Engineer: The target is a ChrR-like cupin domain-containing protein from Actinomycetota, possibly just one domain of it: MTADPNISMPWQTPVAVDDLEPSVYRVLDDGALDTDTWRKTVVAPPMGEAVFYVRLGPGASSPRHWHPSDTVYIVRRGELVIPGEGTYREGEVRWVRGGTAYGPEMGGPDGVEFWFVSMGPFGTIDPDVVPPPPREE

The starting design is an 88-residue minibinder: RRYDDLSDEEFEKERKRKIKDLLEFAKEKGFDEEIIEALEDMQNNGLNKELAKKVLKYAIETNDDDNEEFFYAPAVLFFMASDDYYIV

Co-folded model of the target and the binder:
């Protein structure tokens, strides 16, 4: 077991989300950046747990995917829409077991902002490229 | 662009460490030579999405319920080799 320098600290220096720079990553069909969709990284040690603060703008959609670790969404503003699963509103909490493919996930009419916590190593995998492990019944 | 807060040098160091740990584990468990060769290739030549996918698929197919560390490491390695770093 190798100590991760970022994980070996007893605590993270406090971070105000408003002070973090958003990472704008979504490219629209015409090549322009979608500046209303972004992610802020609060904690992302290499190969460990992660804490992000995320916005999906209205109509923004993330494709179907799965994570290796359990993840938690805590909706702070707007609505998170996952067709076939449901809509999560302000104050609601969504817990997802690792190895569960879901999505697309979408911002509602006013978008959505939410905390995202990966409760173990973070990764995002396309199930059409690598299917998740079989689930016990 | 990566989801992490690492410099390019820190990322390269972490990649090498992760592959080294996987190689040690894979050799100890007697994994198929093709998988060991894929890990050695990536150790020497850098991340490769198709090789990382091969390793991850193998890990999923051979996963022992008692060995979650083996599953997590290949999944993260494949993610590090992928272009979609920001999707949660």
């Amino acid at each position: 077991m190798t100590a991760d320098p970022n994980i070996s600290m007893p605590w993270q220096t406090p971070v105000a989300v408003d002070d973090l720079e958003p990472s704008v990553y979504r490219v629209l069909d015409d090549g322009a950046l979608d500046t209303d969709t972004w992610r802020k990284t609060v904690v992302a040690p290499p190969m460990g747990e992660a804490v992000f603060y995320v916005r999906l703008g209205p109509g923004a959609s993330s494709p179907r995917h799965w994570h290796p670790s359990d993840t938690v969404y805590i909706v702070r503003r707007g609505e998170l829409v996952i067709p076939g699963e449901g809509t999560y509103r302000e104050g609601e909490v969504r817990w997802v077991r690792g190895g569960t493919a879901y999505g697309p996930e979408m911002g509602g009419p006013d978008g959505v902002e939410f905390w995202f916590v990966s409760m173990g190593p973070f990764g995002t995998i396309d199930p059409d490229v690598v299917p998740p492990p079989p689930r016990e019944e | 662009r990566r989801y992490d807060d690492l410099s390019d040098e820190e990322f390269e160091k972490e990649r090498k460490r992760k592959i080294k740990d996987l190689l040690e584990f894979a050799k100890e468990k007697g994994f198929d030579e093709e998988i060991i060769e894929a890990l050695e290739d990536m150790q020497n030549n850098g991340l490769n999405k198709e090789l990382a996918k091969k390793v991850l698929k193998y890990a999923i197919e051979t996963n022992d319920d008692d060995n979650e560390e083996f599953f997590y490491a290949p999944a993260v390695l494949f993610f590090m080799a992928s272009d979609d770093y920001y999707i949660v």

Where do they meet?

Analyst: Binder helices 3 and 4 lie against target loops carrying W66, P68 and the stretch from P121 to P133. Helix 1 meets target P46 and M47, while the binder's C-terminal tail reaches the target's strands. Every structure and binding verdict here comes from computation rather than experiment. Each mutant is made from, and compared with, the incumbent, the best design so far.

Engineer: Is the binder predicted to bind better with R2->S + D5->Y + F79->D?

Analyst: Yes, far better in the model, so this becomes the incumbent. In the N-terminal loop, S2 meets target F122, where arginine had no steady partner. D5 only grazed target A44, whereas Y5 rests against target T41, A44 and F52. On helix 4, D79 gives up phenylalanine's contact with target F122 but hydrogen-bonds to the target's T124 backbone. The pose also shifts, and no single mutation can take the credit.

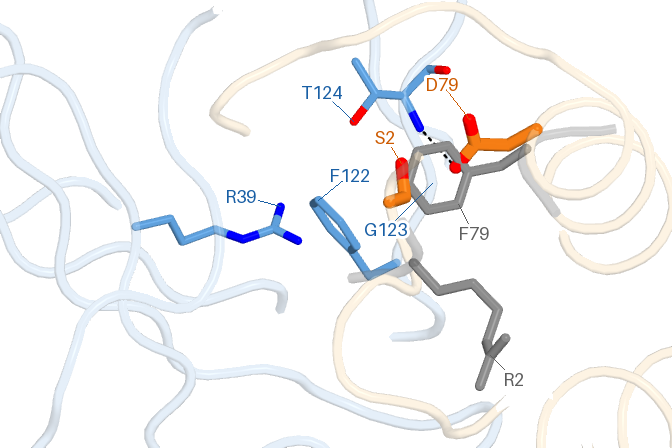
F79->D and R2->S near target R39, F122, G123 and T124, with old side chains gray, new ones orange and target residues blue. Throughout, dashed lines are the polar contacts of just the one model drawn; the text counts only contacts that most of the models share.

Engineer: Would D4->W + Y5->R + A75->Y strengthen the modelled grip?

Analyst: No, the predicted grip is much weaker. Binder D4 had a hydrogen bond to target S23 and a salt bridge with target R39, Y5 supplied aromatic packing, and A75 sat against target P68. The mutant cannot be placed reliably, so lost charge pairing and crowding are only plausible explanations.

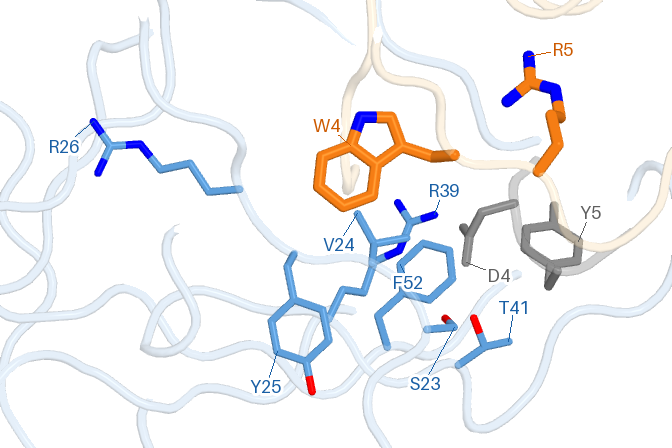
D4->W and Y5->R, laid onto the earlier pose, near target S23, R39, T41 and F52.

Engineer: Is predicted binding worse or better with D83->P?

Analyst: Worse, as modelled. Neither residue at this loop position touches the target steadily. Elsewhere, binder Y5 loses target F52 and binder Y86 gains a hydrogen bond to the target's R64 backbone. Proline may restrict the tail, but the contacts give no clear cause.

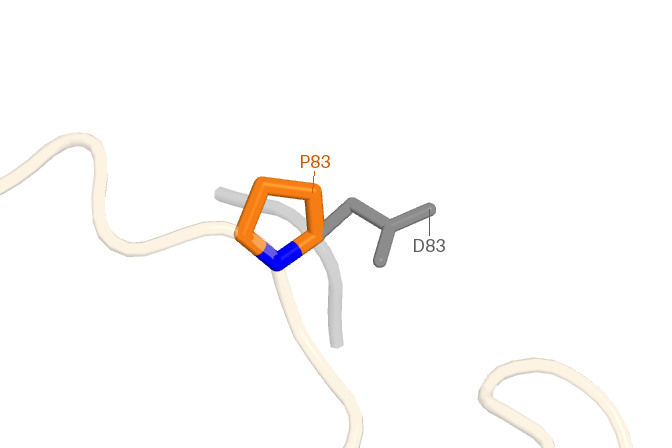
D83->P, with no target residue close enough to draw.

Engineer: I need a binder at least as good as the incumbent. Is Y86->N expected to clear that bar?

Analyst: No, its predicted binding falls far short. The tail's tyrosine lay against target P63, H65 and T124, whereas asparagine meets target Y25. Binder I87 takes over the first two contacts, but apparently cannot make up for the ring.

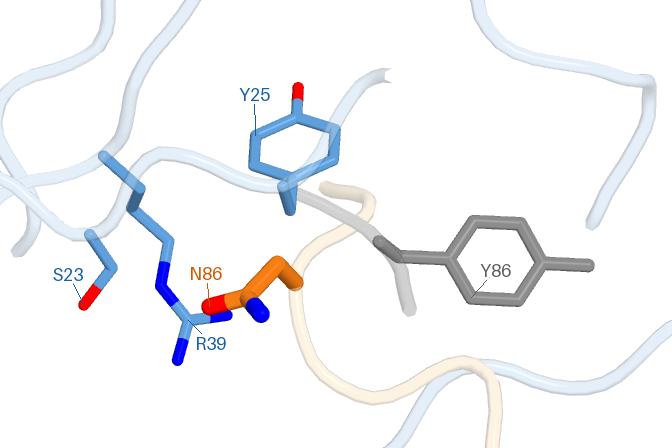
Y86->N near target S23, Y25 and R39, with the old binder laid onto the new pose.

Engineer: How does K13->R + K57->R + Y72->L stack up against the incumbent?

Analyst: Ahead on predicted binding, and all three carry forward. On helix 3, R57 hydrogen-bonds to the backbone of target V129, a residue lysine only brushed. On helix 4, L72 keeps target P68 but loses target P121. Position 13 has no steady contact either way. Binder L6, L56 and M80 also gain packing, so the benefit may be spread out.

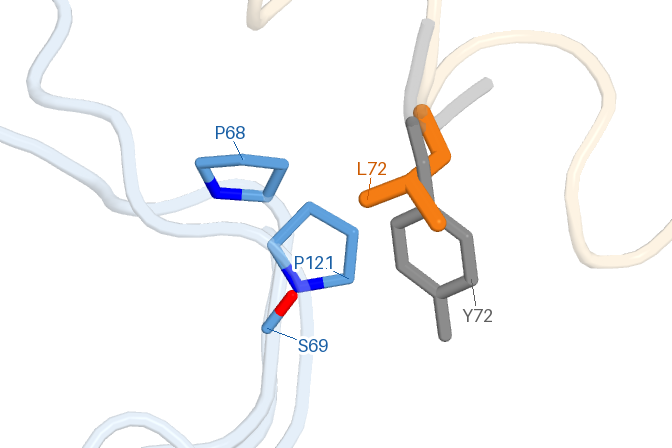
Y72->L beside target P68, S69 and P121.

Engineer: Does the model have it binding better with D64->T + F78->A + Y85->V?

Analyst: No, predicted binding is far worse. F78 on helix 4 covered target I125, V129 and V130, and alanine reaches none of them. Position 64 stays out of contact and V85 still meets target Y25, so uncovering that hydrophobic patch is the likeliest cause, though it is not isolated.

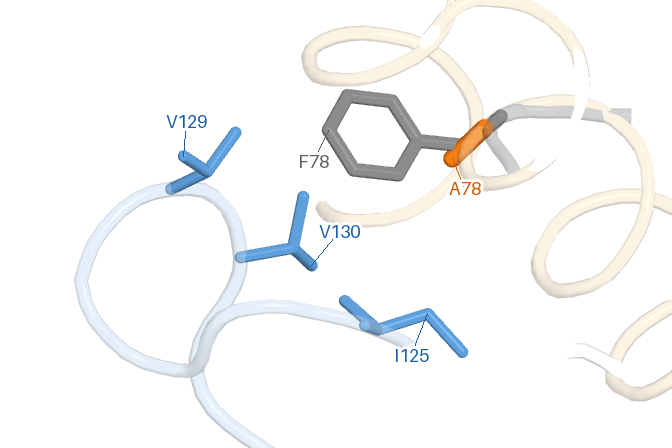
F78->A beside target I125, V129 and V130.

Engineer: Would E14->A + I60->V + A75->S be expected to tighten the grip?

Analyst: No, the computed grip weakens. Binder A14 loses target P46, and binder V60 loses target W66. S75 on helix 4 trades target W66 for target I125, putting a hydroxyl among nonpolar groups. Thinner packing may be responsible, but the three effects are entangled.

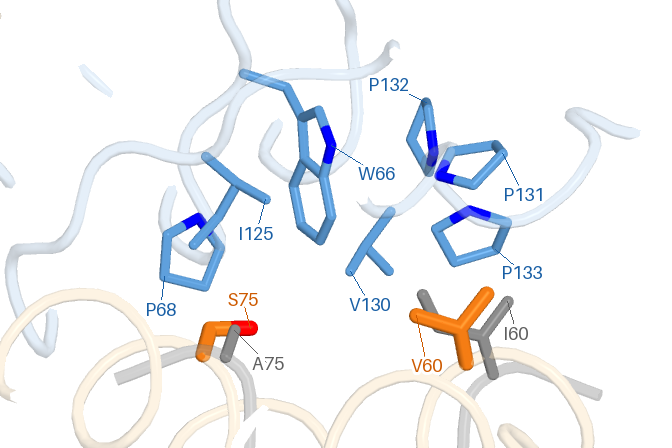
I60->V and A75->S near target W66, P68, I125 and P133.

Engineer: Is modelled binding worse or better with F71->K?

Analyst: Worse, by prediction. This helix 4 ring nestled against target W66, P68 and P133, while lysine finds no lasting contact. Binder L56 also loses target W66. A tryptophan and two prolines probably suit an aromatic face better than a flexible, charged chain.

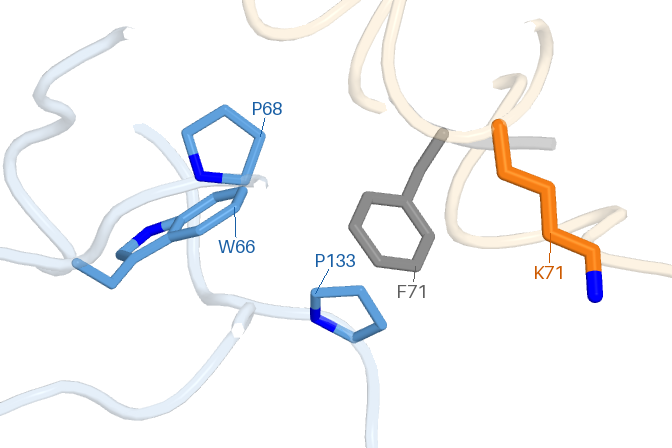
F71->K beside target W66, P68 and P133.

Engineer: Does E14->Q + R57->K + V76->H at least match the incumbent?

Analyst: No, it is predicted to fall far short. Binder Q14 keeps target P46 but loses M47, and binder K57 touches target V130 without arginine's hydrogen bond. H76 on helix 4 still meets target P121, though a larger, more polar ring may fit poorly there. Binder L56 and A75 also lose target W66, and the blame cannot be divided.

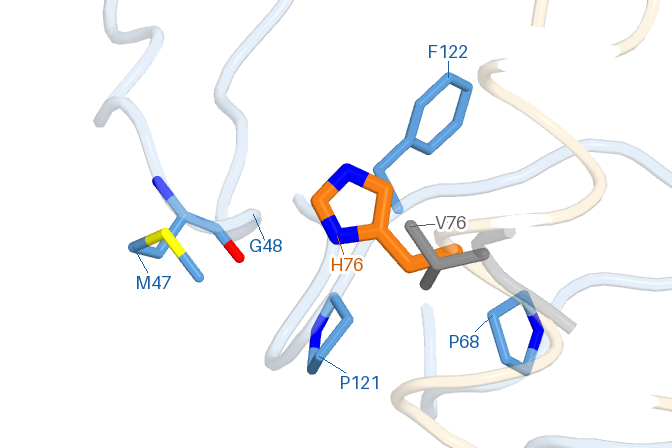
V76->H near target M47, P68, P121 and F122.

Engineer: How does L56->Y + L72->N + D79->L compare with the incumbent?

Analyst: Far behind on computed binding. Binder L56 touched target W66 and V130, binder L72 touched target P68, and D79 made a hydrogen bond that a leucine side chain cannot. No dependable pose emerges, so the new contacts are unknown.

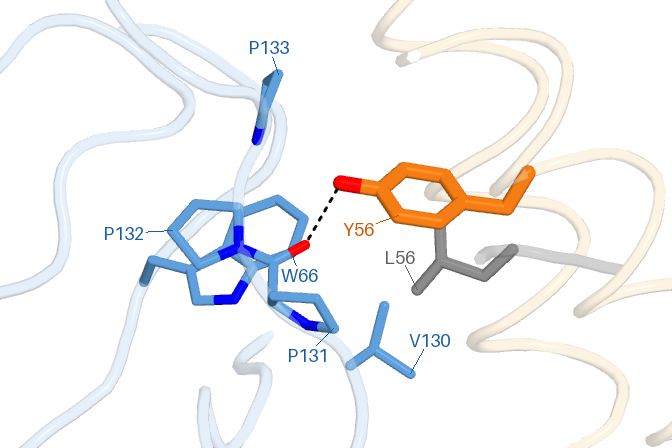
L56->Y with target W66 and V130 through P133.

Engineer: Is the binder predicted to bind better with K18->I?

Analyst: Yes, better in the prediction, and it becomes the incumbent. Lysine on helix 1 had no steady partner, whereas isoleucine lies against target M47, plausibly a better match for that nonpolar side chain. Binder Y3 also gains target P46 and F122, and binder Y5 hydrogen-bonds to the target's A44 backbone, although binder L56 and A75 lose target W66.

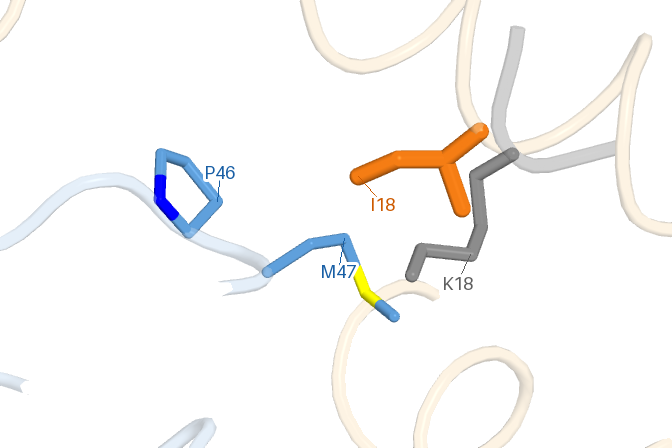
K18->I beside target P46 and M47.

Engineer: Would I60->Y + L72->V + A73->F strengthen the modelled grip?

Analyst: No, it is predicted to weaken greatly. Y60 on helix 3 leaves target W66 for target P132, P133 and P134, with a hydrogen bond to the P132 backbone. On helix 4, V72 loses target P68, while F73 meets target M47 just as alanine did. The added bulk may disturb the fit, but the contacts do not settle it.

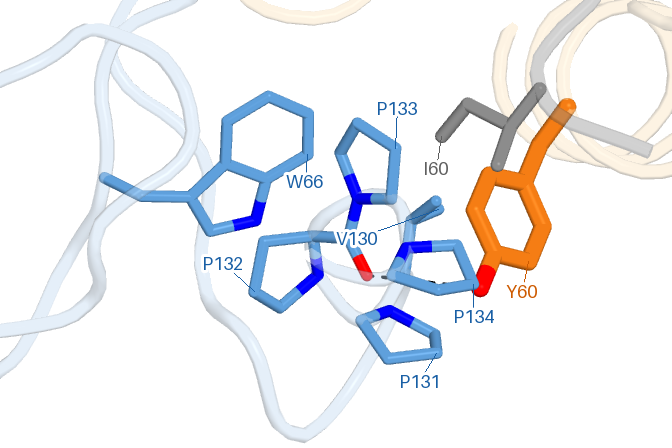
I60->Y near target W66, P132, P133 and P134.

Engineer: Is computed binding worse or better with Y5->F + D65->E + L72->Y?

Analyst: Neither; the prediction is about unchanged, and the incumbent stays. Binder F5 keeps target T41 and A44 but loses F52 and, lacking a hydroxyl, the hydrogen bond. Loop position 65 remains out of contact, and binder Y72 touches target P68 and P121 as leucine did. Either residue seems acceptable at 72, unless opposing effects cancel.

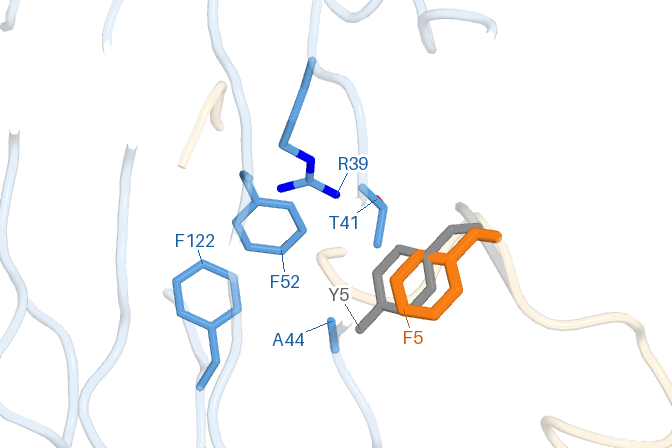
Y5->F near target T41, A44 and F52.

Engineer: With the incumbent as the bar, does E14->Q + L72->E + F78->K clear it?

Analyst: No, modelled binding falls far short. Binder Q14 keeps target P46, but binder E72 loses target P68. Binder K78 exchanges packing against target I125, V129 and V130 for a hydrogen bond to the target's T124 backbone. Placing two charges on nonpolar surfaces probably costs more than that bond repays.

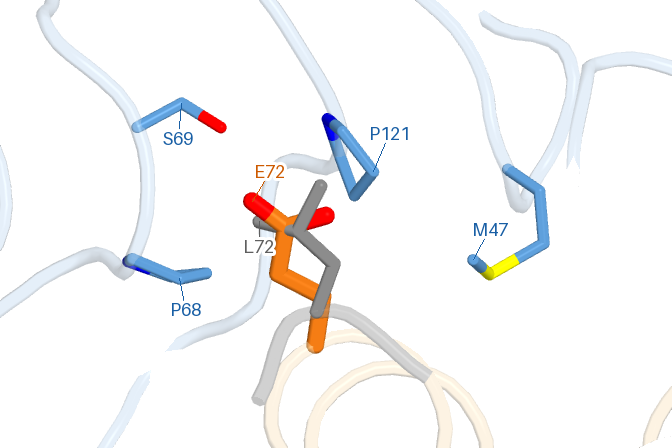
L72->E near target M47, P68, S69 and P121.

Engineer: How does I60->V alone stack up?

Analyst: Roughly level on predicted binding, so isoleucine stays. This time valine keeps both target W66 and P133, and binder A75 gains target I125. That points toward E14->A or A75->S in the earlier triple mutant, although the incumbent has changed since.

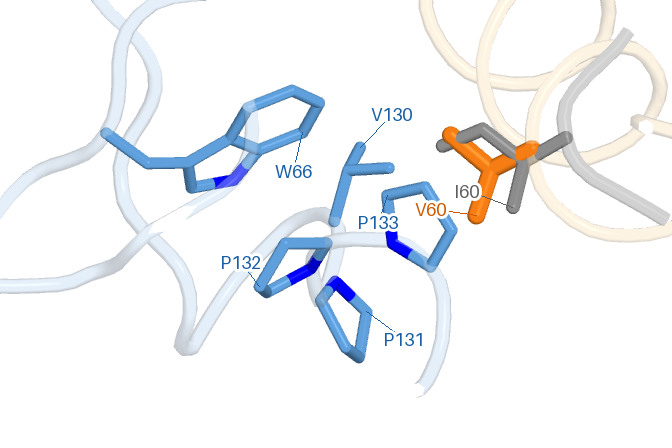
I60->V beside target W66, V130 and P133.

Engineer: Is it expected to bind better with A75->K + F78->N + D79->N?

Analyst: No, far worse in the model. On helix 4, K75 still meets target P68, but N78 only skims target I125, and N79 hydrogen-bonds to the target's backbone at F122 instead of T124. The binder shifts, and its S2 and Y3 lose target F122. This again suggests that F78 matters, though it never changes alone.

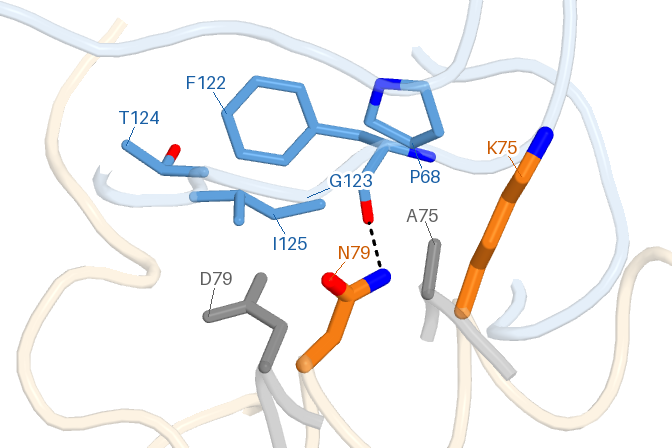
D79->N and A75->K near target P68, F122, G123 and T124.

Engineer: Would E68->R tighten the predicted grip?

Analyst: No, computed binding stays roughly where it was, and the mutation is not kept. Glutamate in this binder loop had no steady partner, while arginine forms a salt bridge with target D70. Binder F71 loses target W66, which may offset the gain.

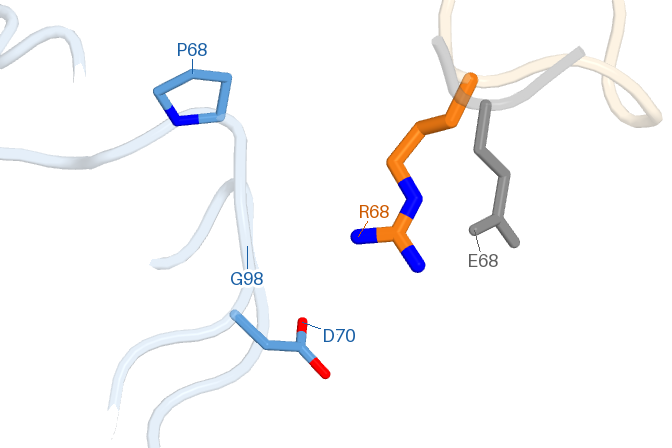
E68->R near target P68, D70 and G98.

Engineer: Is modelled binding worse or better with I87->Y?

Analyst: Worse, as predicted. The tail's isoleucine sat among target Y25, W38, V54, L56 and S62, with backbone hydrogen bonds to target R39 and S62. Tyrosine loses those bonds and lies against target S62, P63, H65 and T124, while binder Y86 loses target H65. The ring is probably too large for the pocket and intrudes on its neighbor's site.

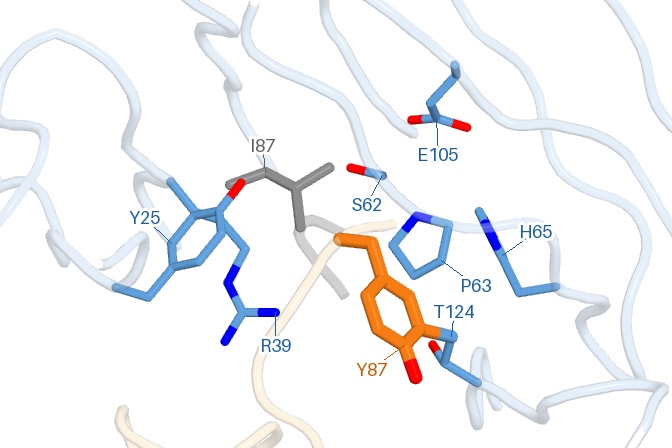
I87->Y near target Y25, S62, P63, H65 and T124.

Engineer: Which design is best overall?

Analyst: The one carrying R2->S + D5->Y + K13->R + K18->I + K57->R + Y72->L + F79->D. It is predicted to bind far better than the start, with a confidently modelled interface. Its sequence is: RSYDYLSDEEFERERKRIIKDLLEFAKEKGFDEEIIEALEDMQNNGLNKELAKKVLRYAIETNDDDNEEFFLAPAVLFDMASDDYYIV

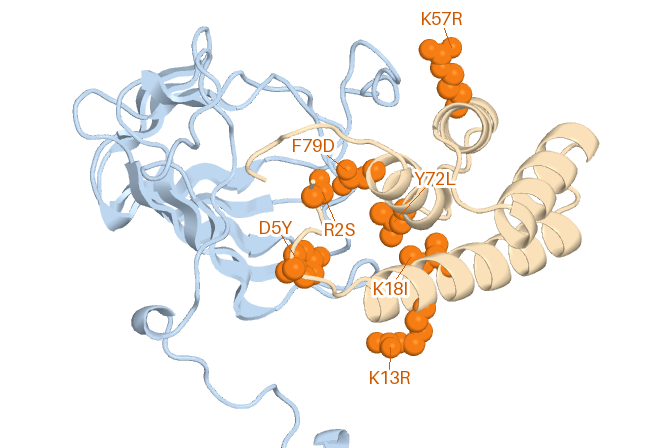
The final complex, with the target pale blue, the binder pale orange and side chains that differ from the start as orange spheres.

Engineer: So what does this target want from a binder?

Analyst: The predictions favor nonpolar cover for its loops: aromatic F71 against target W66, P68 and P133, F78 over target I125, V129 and V130, and I18 beside target M47. Binder position 60 accepts isoleucine or valine, and 72 leucine or tyrosine. In the tail, they favor a ring at 86 and a branched aliphatic side chain at 87.

The favored design also has an aromatic residue at 5, D4 paired with target R39, and hydrogen bonds from R57 and D79 to the target's backbone, though that evidence comes from combined mutations.

The predictions disfavor lysine at 71, proline at 83, asparagine at 86 and tyrosine at 87. Less directly, they argue against losing the ring at 78, or putting small polar or charged side chains at 72 or 75. A new hydrogen bond or salt bridge is not expected to help when it comes at the cost of that nonpolar packing.